Building a Binder Against a Relaxase Strand and Its Helical Neighbors

The target is a MobF family relaxase from Cysteiniphilum, possibly a single domain of it. Relaxases of this family nick and unwind DNA during bacterial conjugation.

Target sequence: EWGGALAEKAGLLGKEVKAEQLAQVLEGHLMGQSVQRGAAKGGQANSVRCAGHDIVFSAPKSVSVMALLFGDYRLMQAHQAAVKDVMTEFARLVPVMRIRDKVTGESMRVKTDQILYAMETHKVSRNLDPQVHTHALAINMAIDDEGKLRAINIDDFYDQKLNIYLGKLYQASLNKRVRQCGYKT

Starting binder, 71 residues: GELRYRVRPEETYDEETEVRIKTQELEVIDDDGDNFRLTIRTFYVPDDDDDDDDFFFLFVLLIFLIFLFSS

A model of the two together, with the target as the first chain:
């Protein structure tokens, strides 16, 4: 399932993730444009670029057991809704574009929520234990106010301790939604 | 549930796709063992002129399989 404000602009919001579209966005292509990767291409041999950030939310064992073994689909929905809450807040707080001011030549940090992510929920671990987990793959692109695709930087996720904050948000959102289903948390 | 986290900066390299993965893991540790986990993996791919996309197609297949079949 595609999410984010850029997914809405691209007509992808809520749609199934298809391999062809995923390949295009991981290459930095969307809506007939390409993310400009700058001149770093002339750097080291075997230059690399970031394709994206896979953020994986693994539910508590109790939630996974109740959702999958006892069939309480509301707990699956609670988990998925908590992930959406976190991804909305991630988009609001974390992504930064670096934009050069055309007049002064200064590089500016510009926050954006205009990002694209793919979400997919799985029900089992590799050893077939019940484990509800969601991949939220944040694609390395955002759209600026001029409609241009740019790479994003997520250093604030680490440097501003937003990873801890967003983990707490997941826990709080999940617990609230689980309580609304009548469970004790 | 006290939130403790563990930063494990790992980097792995897949020779067939030439993908590098940097990983950080956060885990809530509960005395009863009812933990949740938040993991982030950043994917770095070769940034050549795209003369040969075979390795990139393998990377996309790996990502797609992670979405369909991974834990």
């Amino acid at each position: 399932e595609w999410g984010g404000a850029l997914a809405e602009k691209a007509g992808l919001l809520g749609k199934e993730v298809k391999a062809e579209q995923l390949a295009q966005v991981l290459e930095g292509h969307l809506m007939g444009q390409s993310v400009q990767r700058g001149a770093a291409k002339g750097g080291q041999a075997n230059s690399v670029r970031c394709a994206g950030h896979d953020i994986v939310f693994s539910a508590p064992k109790s939630v996974s057991v109740m959702a999958l073994l006892f069939g309480d689909y509301r707990l699956m929905q609670a988990h998925q809704a908590a992930v959406k809450d976190v991804m909305t807040e991630f988009a609001r707080l974390v992504p930064v574009m670096r934009i050069r001011d055309k007049v002064t030549g200064e590089s500016m940090r510009v926050k954006t929520d205009q990002i694209l992510y793919a979400m997919e929920t799985h029900k089992v671990s590799r050893n077939l234990d019940p484990q509800v987990h969601t991949h939220a793959l944040a694609i390395n692109m955002a759209i600026d106010d001029e409609g241009k695709l740019r790479a994003i930087n997520i250093d604030d996720f680490y440097d501003q301790k937003l990873n801890i904050y967003l983990g707490k948000l997941y826990q709080a959102s999940l617990n609230k939604r689980v309580r609304q289903c009548g469970y004790k948390t | 549930g006290e939130l403790r986290y563990r930063v494990r900066p790992e980097e792995t390299y897949d020779e067939e796709t030439e993908v590098r993965i940097k990983t950080q893991e956060l885990e809530v540790i509960d005395d009863d063992g009812d933990n949740f986990r938040l993991t982030i993996r950043t994917f770095y791919v070769p940034d050549d002129d795209d003369d040969d996309d075979d390795f990139f197609f393998l990377f996309v297949l790996l990502i797609f399989l992670i979405f369909l079949f991974s834990s």

This site poses a mixed chemical problem. The target offers a strand, Val48 to Ser58, whose backbone can pair with a strand from a partner. Beside it lie greasy helix residues, Ala19, Leu22, Ala23 and Leu26, and a second patch around Phe157, Tyr158 and Ile164. Charged and polar groups are scattered between them, including Glu27, Arg49, Asp54, Lys61 and Asn163. A binder must cover the greasy surface while satisfying the polar groups.

The starting binder uses three strands and a helix. Its strand 3 pairs with the target strand, and binder Arg41 forms a salt bridge with target Asp54. Its helix lays Phe56, Phe59, Ile63, Phe64 and Phe67 over the target.

The structures are predicted, and so is every effect on binding: each is a computed judgment drawn from how a structure prediction model rated the interface, not a measurement. Each design below is compared with the baseline, the best design so far.

Design 1. Two mutations fall on binder strand 3: N35Y and T39P. Together they are computed to be strongly unfavorable, and the baseline stays. Asn35 only grazes target Ala59, Pro60 and Lys61, while Thr39 pairs backbone to backbone with Val56. In the variant, neither new residue is placed reliably. Proline generally suits a paired strand poorly, so T39P is a plausible culprit, but the two mutations are not separated.

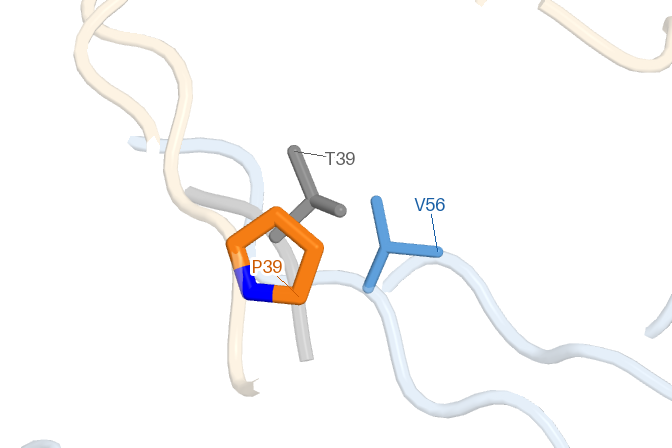
Close-up of T39P near target Val56, with the old side chain gray, the new one orange and the target blue. Here and below, any dashes link polar atoms that lie close in one sampled model; the text goes by what most predictions agree on, which may be fewer bonds.

Design 2. Three helix phenylalanines gain a hydroxyl: F56Y, F64Y and F67Y. The set is predicted to be neutral, so the baseline is kept. Phe56 packs against Leu26 and Glu27, but Tyr56 only grazes Glu27. Phe64 loses its packing on Ala19 and Leu22. Phe67 exchanges a broad greasy contact, including Ala118 and Leu137, for packing on Asp54 and His135. These losses would suggest a penalty, and the contacts do not explain why none is predicted.

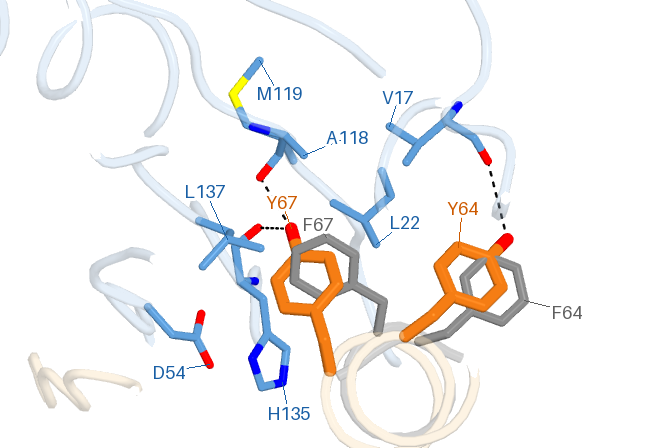
Close-up of F67Y and F64Y, with target Leu22, Asp54, Ala118 and His135 among the residues drawn.

Design 3. This design combines L3F in a loop, R37G on strand 3 and S70A near the end of the chain. Predicted affinity is essentially unchanged, and the baseline stands. Residue 3 makes only slight contact either way, moving from Lys168 to Gln171. Gly37 keeps the backbone pairing with target Ser58, which needs no side chain; this may be why losing the arginine is tolerated here. Ala70 packs on His122 and His133, which Ser70 merely brushes.

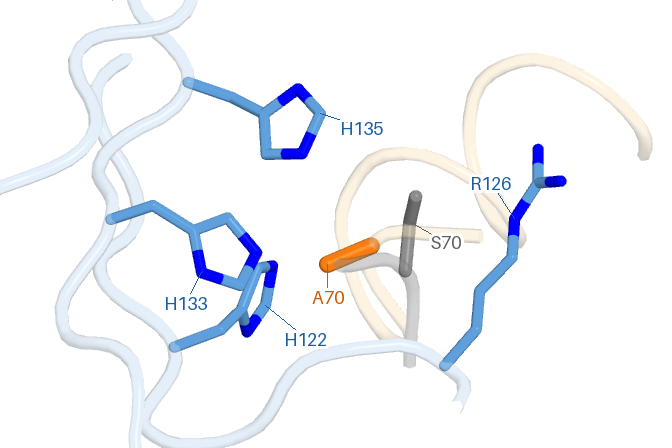
Close-up of S70A near target His122, Arg126, His133 and His135.

Design 4. The mutations are L26Q on strand 2, V45A on strand 3 and F64W on the helix. This design is predicted to bind more weakly, and it is not carried forward. Ala45 keeps its backbone pairing with Arg49 but loses Val45's packing on Arg49 and Ala51, while Trp64 finds no steady partner. Elsewhere, binder Asp47 loses its salt bridge with target Arg37. The smaller alanine may cost useful surface, though no single mutation can be blamed.

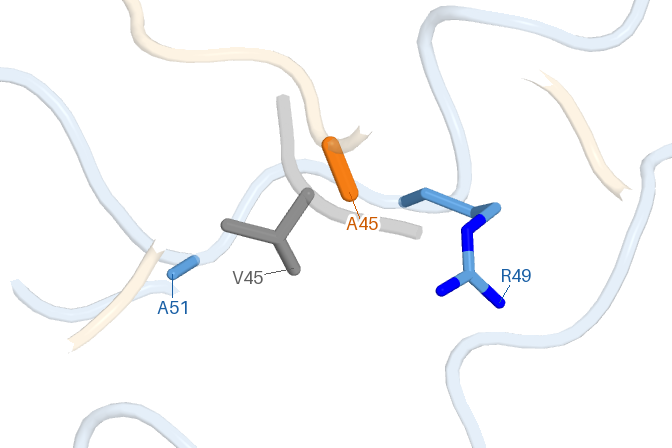
Close-up of V45A near target Arg49 and Ala51.

Design 5. Here Q24N on strand 2 and F36Q on strand 3 join S70G near the chain end. The combination comes out neutral in silico, leaving the baseline in place. Asn24 retains both the packing on Tyr158 and the hydrogen bond to Asn163, as expected from a shorter side chain with the same amide group. Gln36 still packs on Pro60, Tyr170 and Gln171, giving up only Gly167. Gly70 touches the same histidines as lightly as serine does.

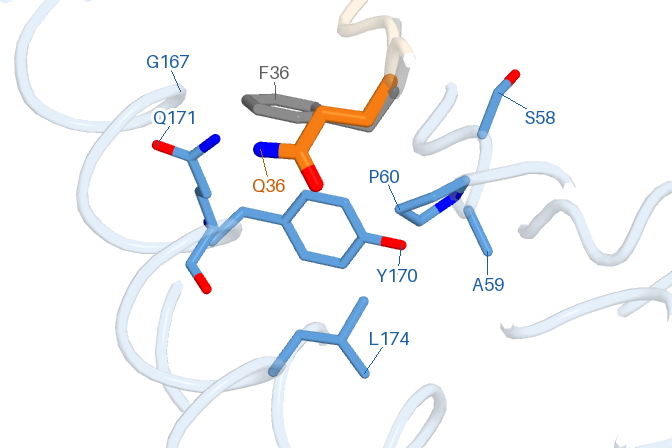
Close-up of F36Q, with target Pro60, Gly167, Tyr170 and Gln171 among the residues drawn.

Design 6. One mutation falls on each of three elements: Y5H on strand 1, L38N on strand 3 and I63V on the helix. The design underperforms the baseline by a wide margin in silico and is set aside. In the baseline, Tyr5 packs on Ile164, Leu38 on Ile55 and Phe57, and Ile63 on Leu26. None of the replacements is positioned with confidence. Polar Asn38 is a poor match for that greasy pair, which may contribute, but the three effects remain entangled.

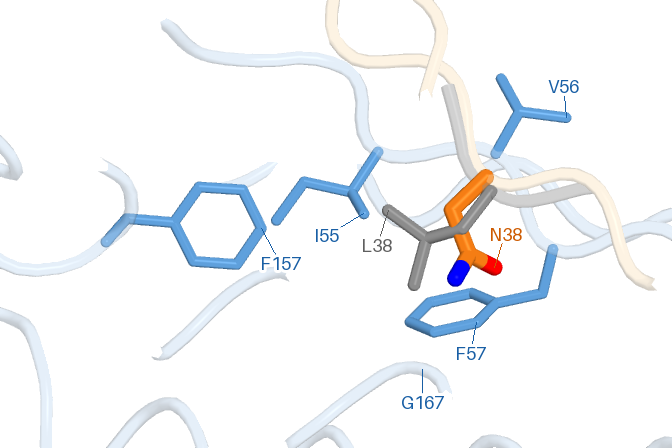
Close-up of L38N, with target Ile55, Phe57 and Phe157 among the residues drawn.

Design 7. L26Q, on strand 2, is now tested alone. It is predicted to be neutral, and the baseline remains. Leu26 has only slight contact with Asn163 and Ile164, whereas the Gln26 side chain hydrogen-bonds to the backbone of Asn163. Meanwhile, the hydrogen bond from binder Gln24 to Asn163 disappears, as does Ile63's packing on Leu26 of the target. The new polar contact may offset those losses.

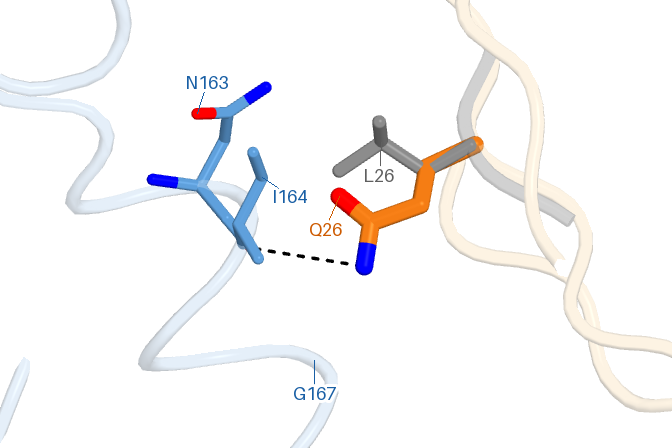
Close-up of L26Q near target Asn163, Ile164 and Gly167.

Design 8. S70A, near the end of the chain, is also examined by itself. Its computed effect is neutral, so nothing is carried forward. Ser70 lightly touches His122, His133 and His135; Ala70 instead makes a hydrogen bond to His122 through its own backbone. Because that bond does not use the side chain, a small nonpolar residue can plausibly serve here.

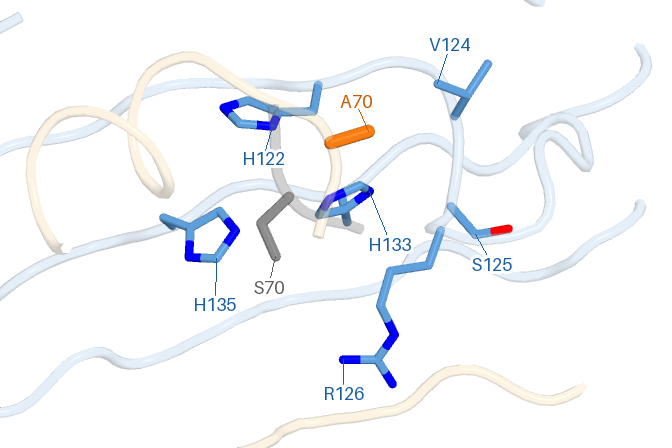
Close-up of S70A, with target His122, Arg126, His133 and His135 among the residues drawn.

Design 9. D53E lengthens an acidic side chain at the start of the helix. Predicted affinity neither increases nor decreases appreciably, and the baseline holds. Asp53 sits near target Glu27, a pairing of like charges; Glu53 has no steady contact. Phe59 and Ile63 also lose packing on Leu26. The mutation preserves the negative charge, which may be why so little changes overall.

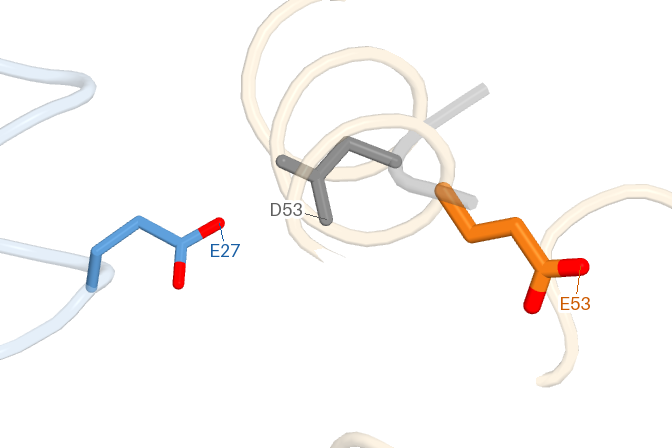
Close-up of D53E near target Glu27.

Design 10. Y44F removes a hydroxyl from strand 3. The change is computed to be neutral, and the baseline is retained. Tyr44 packs on Cys50, while Phe44 packs on both Val48 and Cys50. Tyrosine's hydroxyl has no recorded hydrogen bond to the target, so keeping the aromatic ring is probably enough.

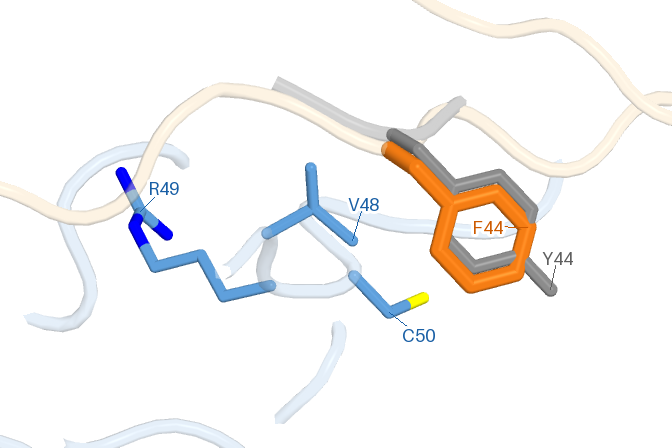
Close-up of Y44F near target Val48, Arg49 and Cys50.

Design 11. N35S places a smaller polar residue on strand 3. It is predicted to be beneficial, and S35 becomes part of the new baseline. Both asparagine and serine only skim Ala59, Pro60 and Lys61. Elsewhere, Phe64 gains packing on Lys18 while Leu38 loses Ile55. These modest exchanges do not account for the improvement.

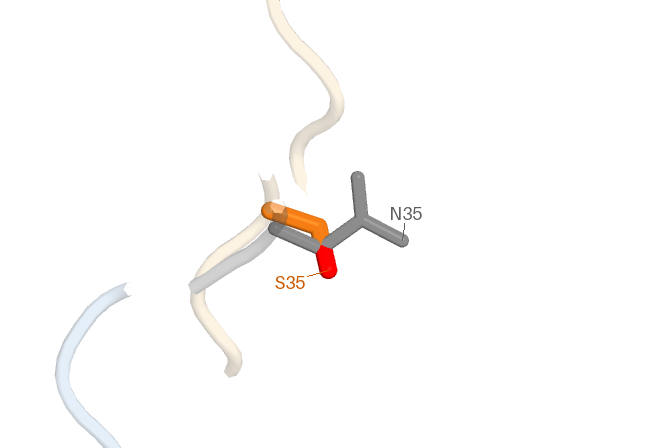
Close-up of N35S, where no target residue is near enough to be drawn.

Design 12. Q24L on strand 2 is paired with R37N on strand 3. This design is computed to be unfavorable, so the N35S baseline stays. Leu24 still packs on Tyr158, and Asn37 still pairs with Ser58 through the backbone, though it loses the arginine's side-chain packing there. Leucine cannot offer glutamine's polar amide, a possible drawback beside Tyr158 and Asn163, but the pair does not show which mutation matters.

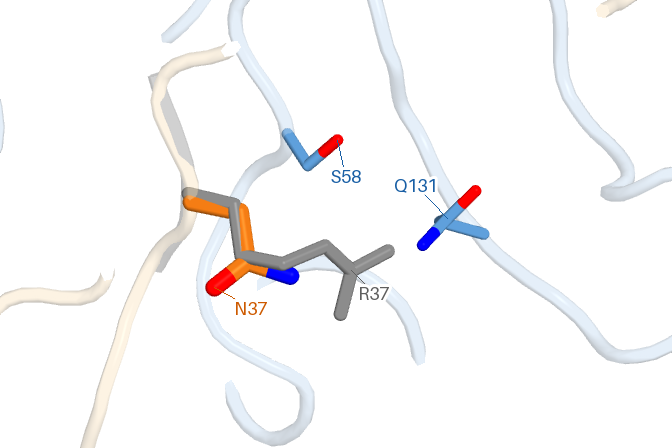
Close-up of R37N near target Ser58 and Gln131.

Design 13. The mutations are S35L and V45D on strand 3, with D53Y on the helix. Predicted affinity decreases sharply, and the baseline is unchanged. Val45 had packed on Arg49 and Ala51 while pairing with Arg49's backbone; no reliable placement is found for Asp45 or the other two replacements. Aspartate gives up valine's greasy surface, a possible cost, yet the blame cannot be divided among the three.

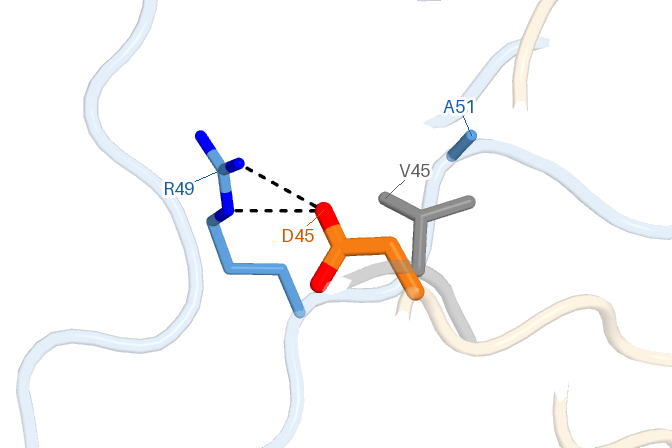
Close-up of V45D near target Arg49 and Ala51.

Design 14. F36Q returns, this time alone on strand 3. It is predicted to be strongly deleterious, and Phe36 remains in the baseline. Phe36 packs on Pro60, Gly167, Tyr170 and Gln171, while Gln36 has no dependable placement. Losing an aromatic ring might seem a sufficient reason, but design 5 tolerates the same mutation alongside others. The contacts do not resolve that difference.

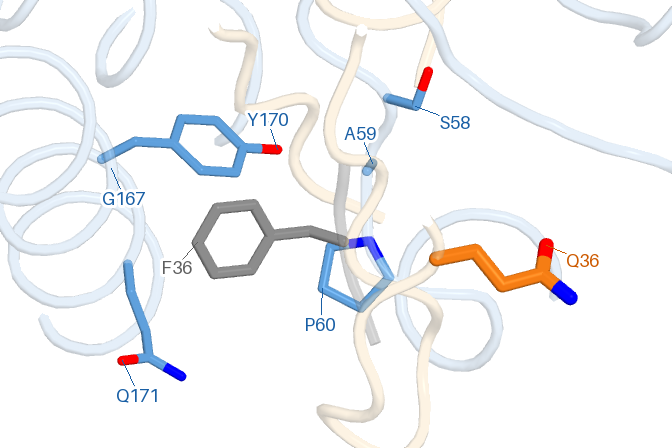
Close-up of F36Q laid onto the earlier design's pose, with target Pro60, Gly167, Tyr170 and Gln171 among the residues drawn.

Design 15. V7F on strand 1 is combined with S70G near the chain end. The pair outperforms the baseline in silico, and both mutations are carried forward. Val7 has no steady target contact, whereas Phe7 packs on Gln160, Asn163 and Ile164. Gly70 gives up serine's hydrogen bond to His133. Nearby, Tyr5 gains a hydrogen bond to Lys168, and Lys22 gains contacts with Tyr158. The larger aromatic surface of Phe7 is a likely contributor, though it is not isolated.

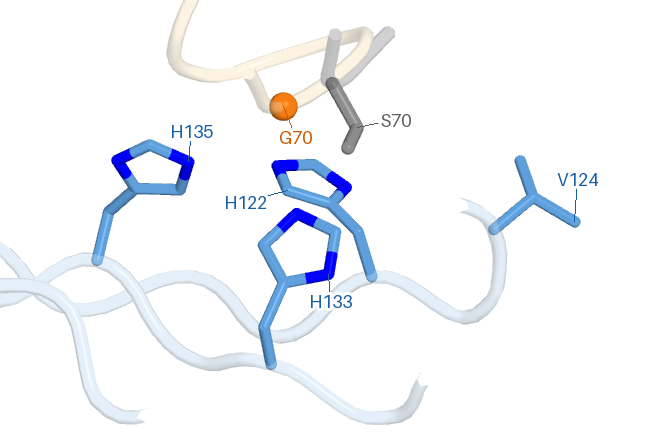
Close-up of S70G near target His122, Val124, His133 and His135.

Design 16. Three mutations come together: P9K on strand 1, F36Q on strand 3 and L68Y on the helix. This design is predicted to bind more tightly, and all three enter the new baseline. Lys9, like Pro9, has no steady contact. Gln36 keeps its packing on Pro60, Tyr170 and Gln171. The Tyr68 side chain hydrogen-bonds to the backbone of Val17 and Ala19 and packs on Val17 and Leu22, while Leu68's backbone bond to His122 is lost. Tyrosine's mix of ring and hydroxyl suits that setting, but the gain belongs to the set.

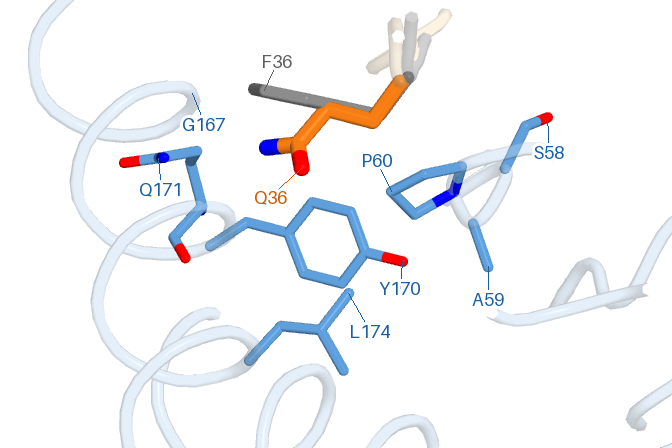
Close-up of F36Q, with target Pro60, Gly167, Tyr170 and Gln171 among the residues drawn.

Design 17. V28I adds a little greasy bulk to strand 2. The effect is predicted to be neutral, and Val28 stays. Valine only brushes Gly167 and Gln171; isoleucine packs on Gly167 and Lys168. The extra contact brings no computed gain, and the contacts do not say why.

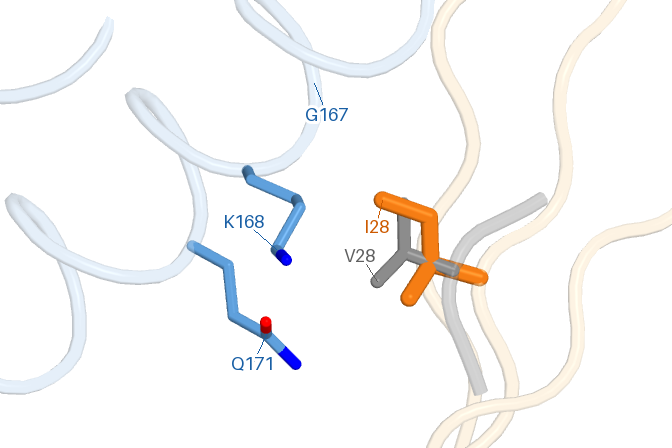
Close-up of V28I near target Gly167, Lys168 and Gln171.

Design 18. D48E in a loop accompanies Y68F on the helix. Together they are computed to be neutral, so the baseline keeps Asp48 and Tyr68. Glu48 loses Asp48's hydrogen bond to the backbone of Ser47. Phe68 loses tyrosine's hydrogen bonds but packs on Val17, Ala19 and Leu22. The retained aromatic ring may compensate for the missing hydroxyl.

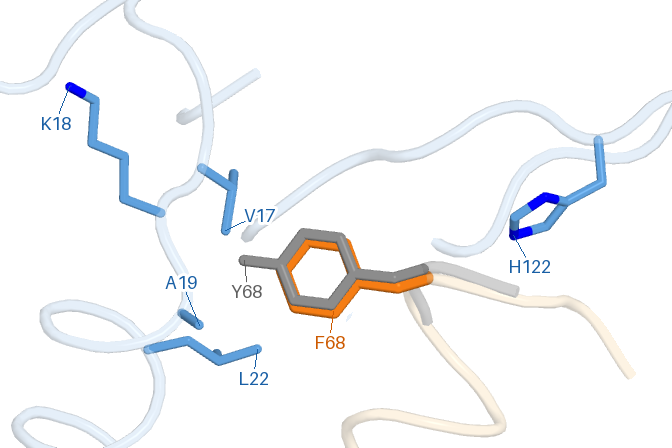
Close-up of Y68F, with target Val17, Ala19, Leu22 and His122 among the residues drawn.

The best design overall is design 16, which carries V7F, P9K, N35S, F36Q, L68Y and S70G. It is predicted to bind far more tightly than the starting binder.

Final sequence: GELRYRFRKEETYDEETEVRIKTQELEVIDDDGDSQRLTIRTFYVPDDDDDDDDFFFLFVLLIFLIFYFGS

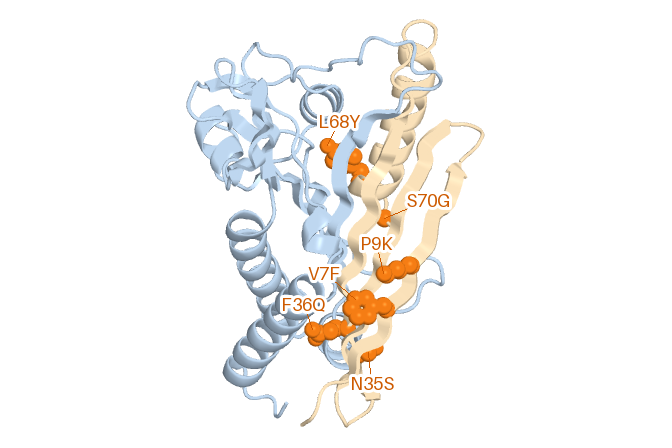
The whole final complex, with the target pale blue, the binder pale orange and the side chains that differ from the start shown as orange spheres.

What this target wants from a binder, as far as the predictions show, is a well-paired strand flanked by greasy and aromatic contacts. Strand 3 is the core. The predictions favor keeping Thr39, Leu38 and Val45, since the designs that replace them with proline, asparagine, alanine or aspartate all fare worse, although always in combination. Arg41 keeps its salt bridge with target Asp54 throughout the final model, but it is never tested by mutation.

At position 35, small and polar serine is favored on its own evidence; bulky tyrosine and leucine appear only in failing combinations. Position 36 depends on context: glutamine fails alone in one baseline but sits within a successful set in another.

On the edges, aromatic residues look useful at position 7, beside Asn163 and Ile164, and at position 68, beside Val17 and Leu22, though neither gain is isolated. Position 44 accepts tyrosine or phenylalanine, and position 26 accepts leucine or glutamine. Position 70 tolerates small residues, and position 53 accepts either acid. At position 24, an amide side chain is the safer choice, with leucine in doubt. Finally, added contact alone is a weak guide: V28I gains packing without a predicted benefit, while N35S improves the prediction with almost no change in its own contacts.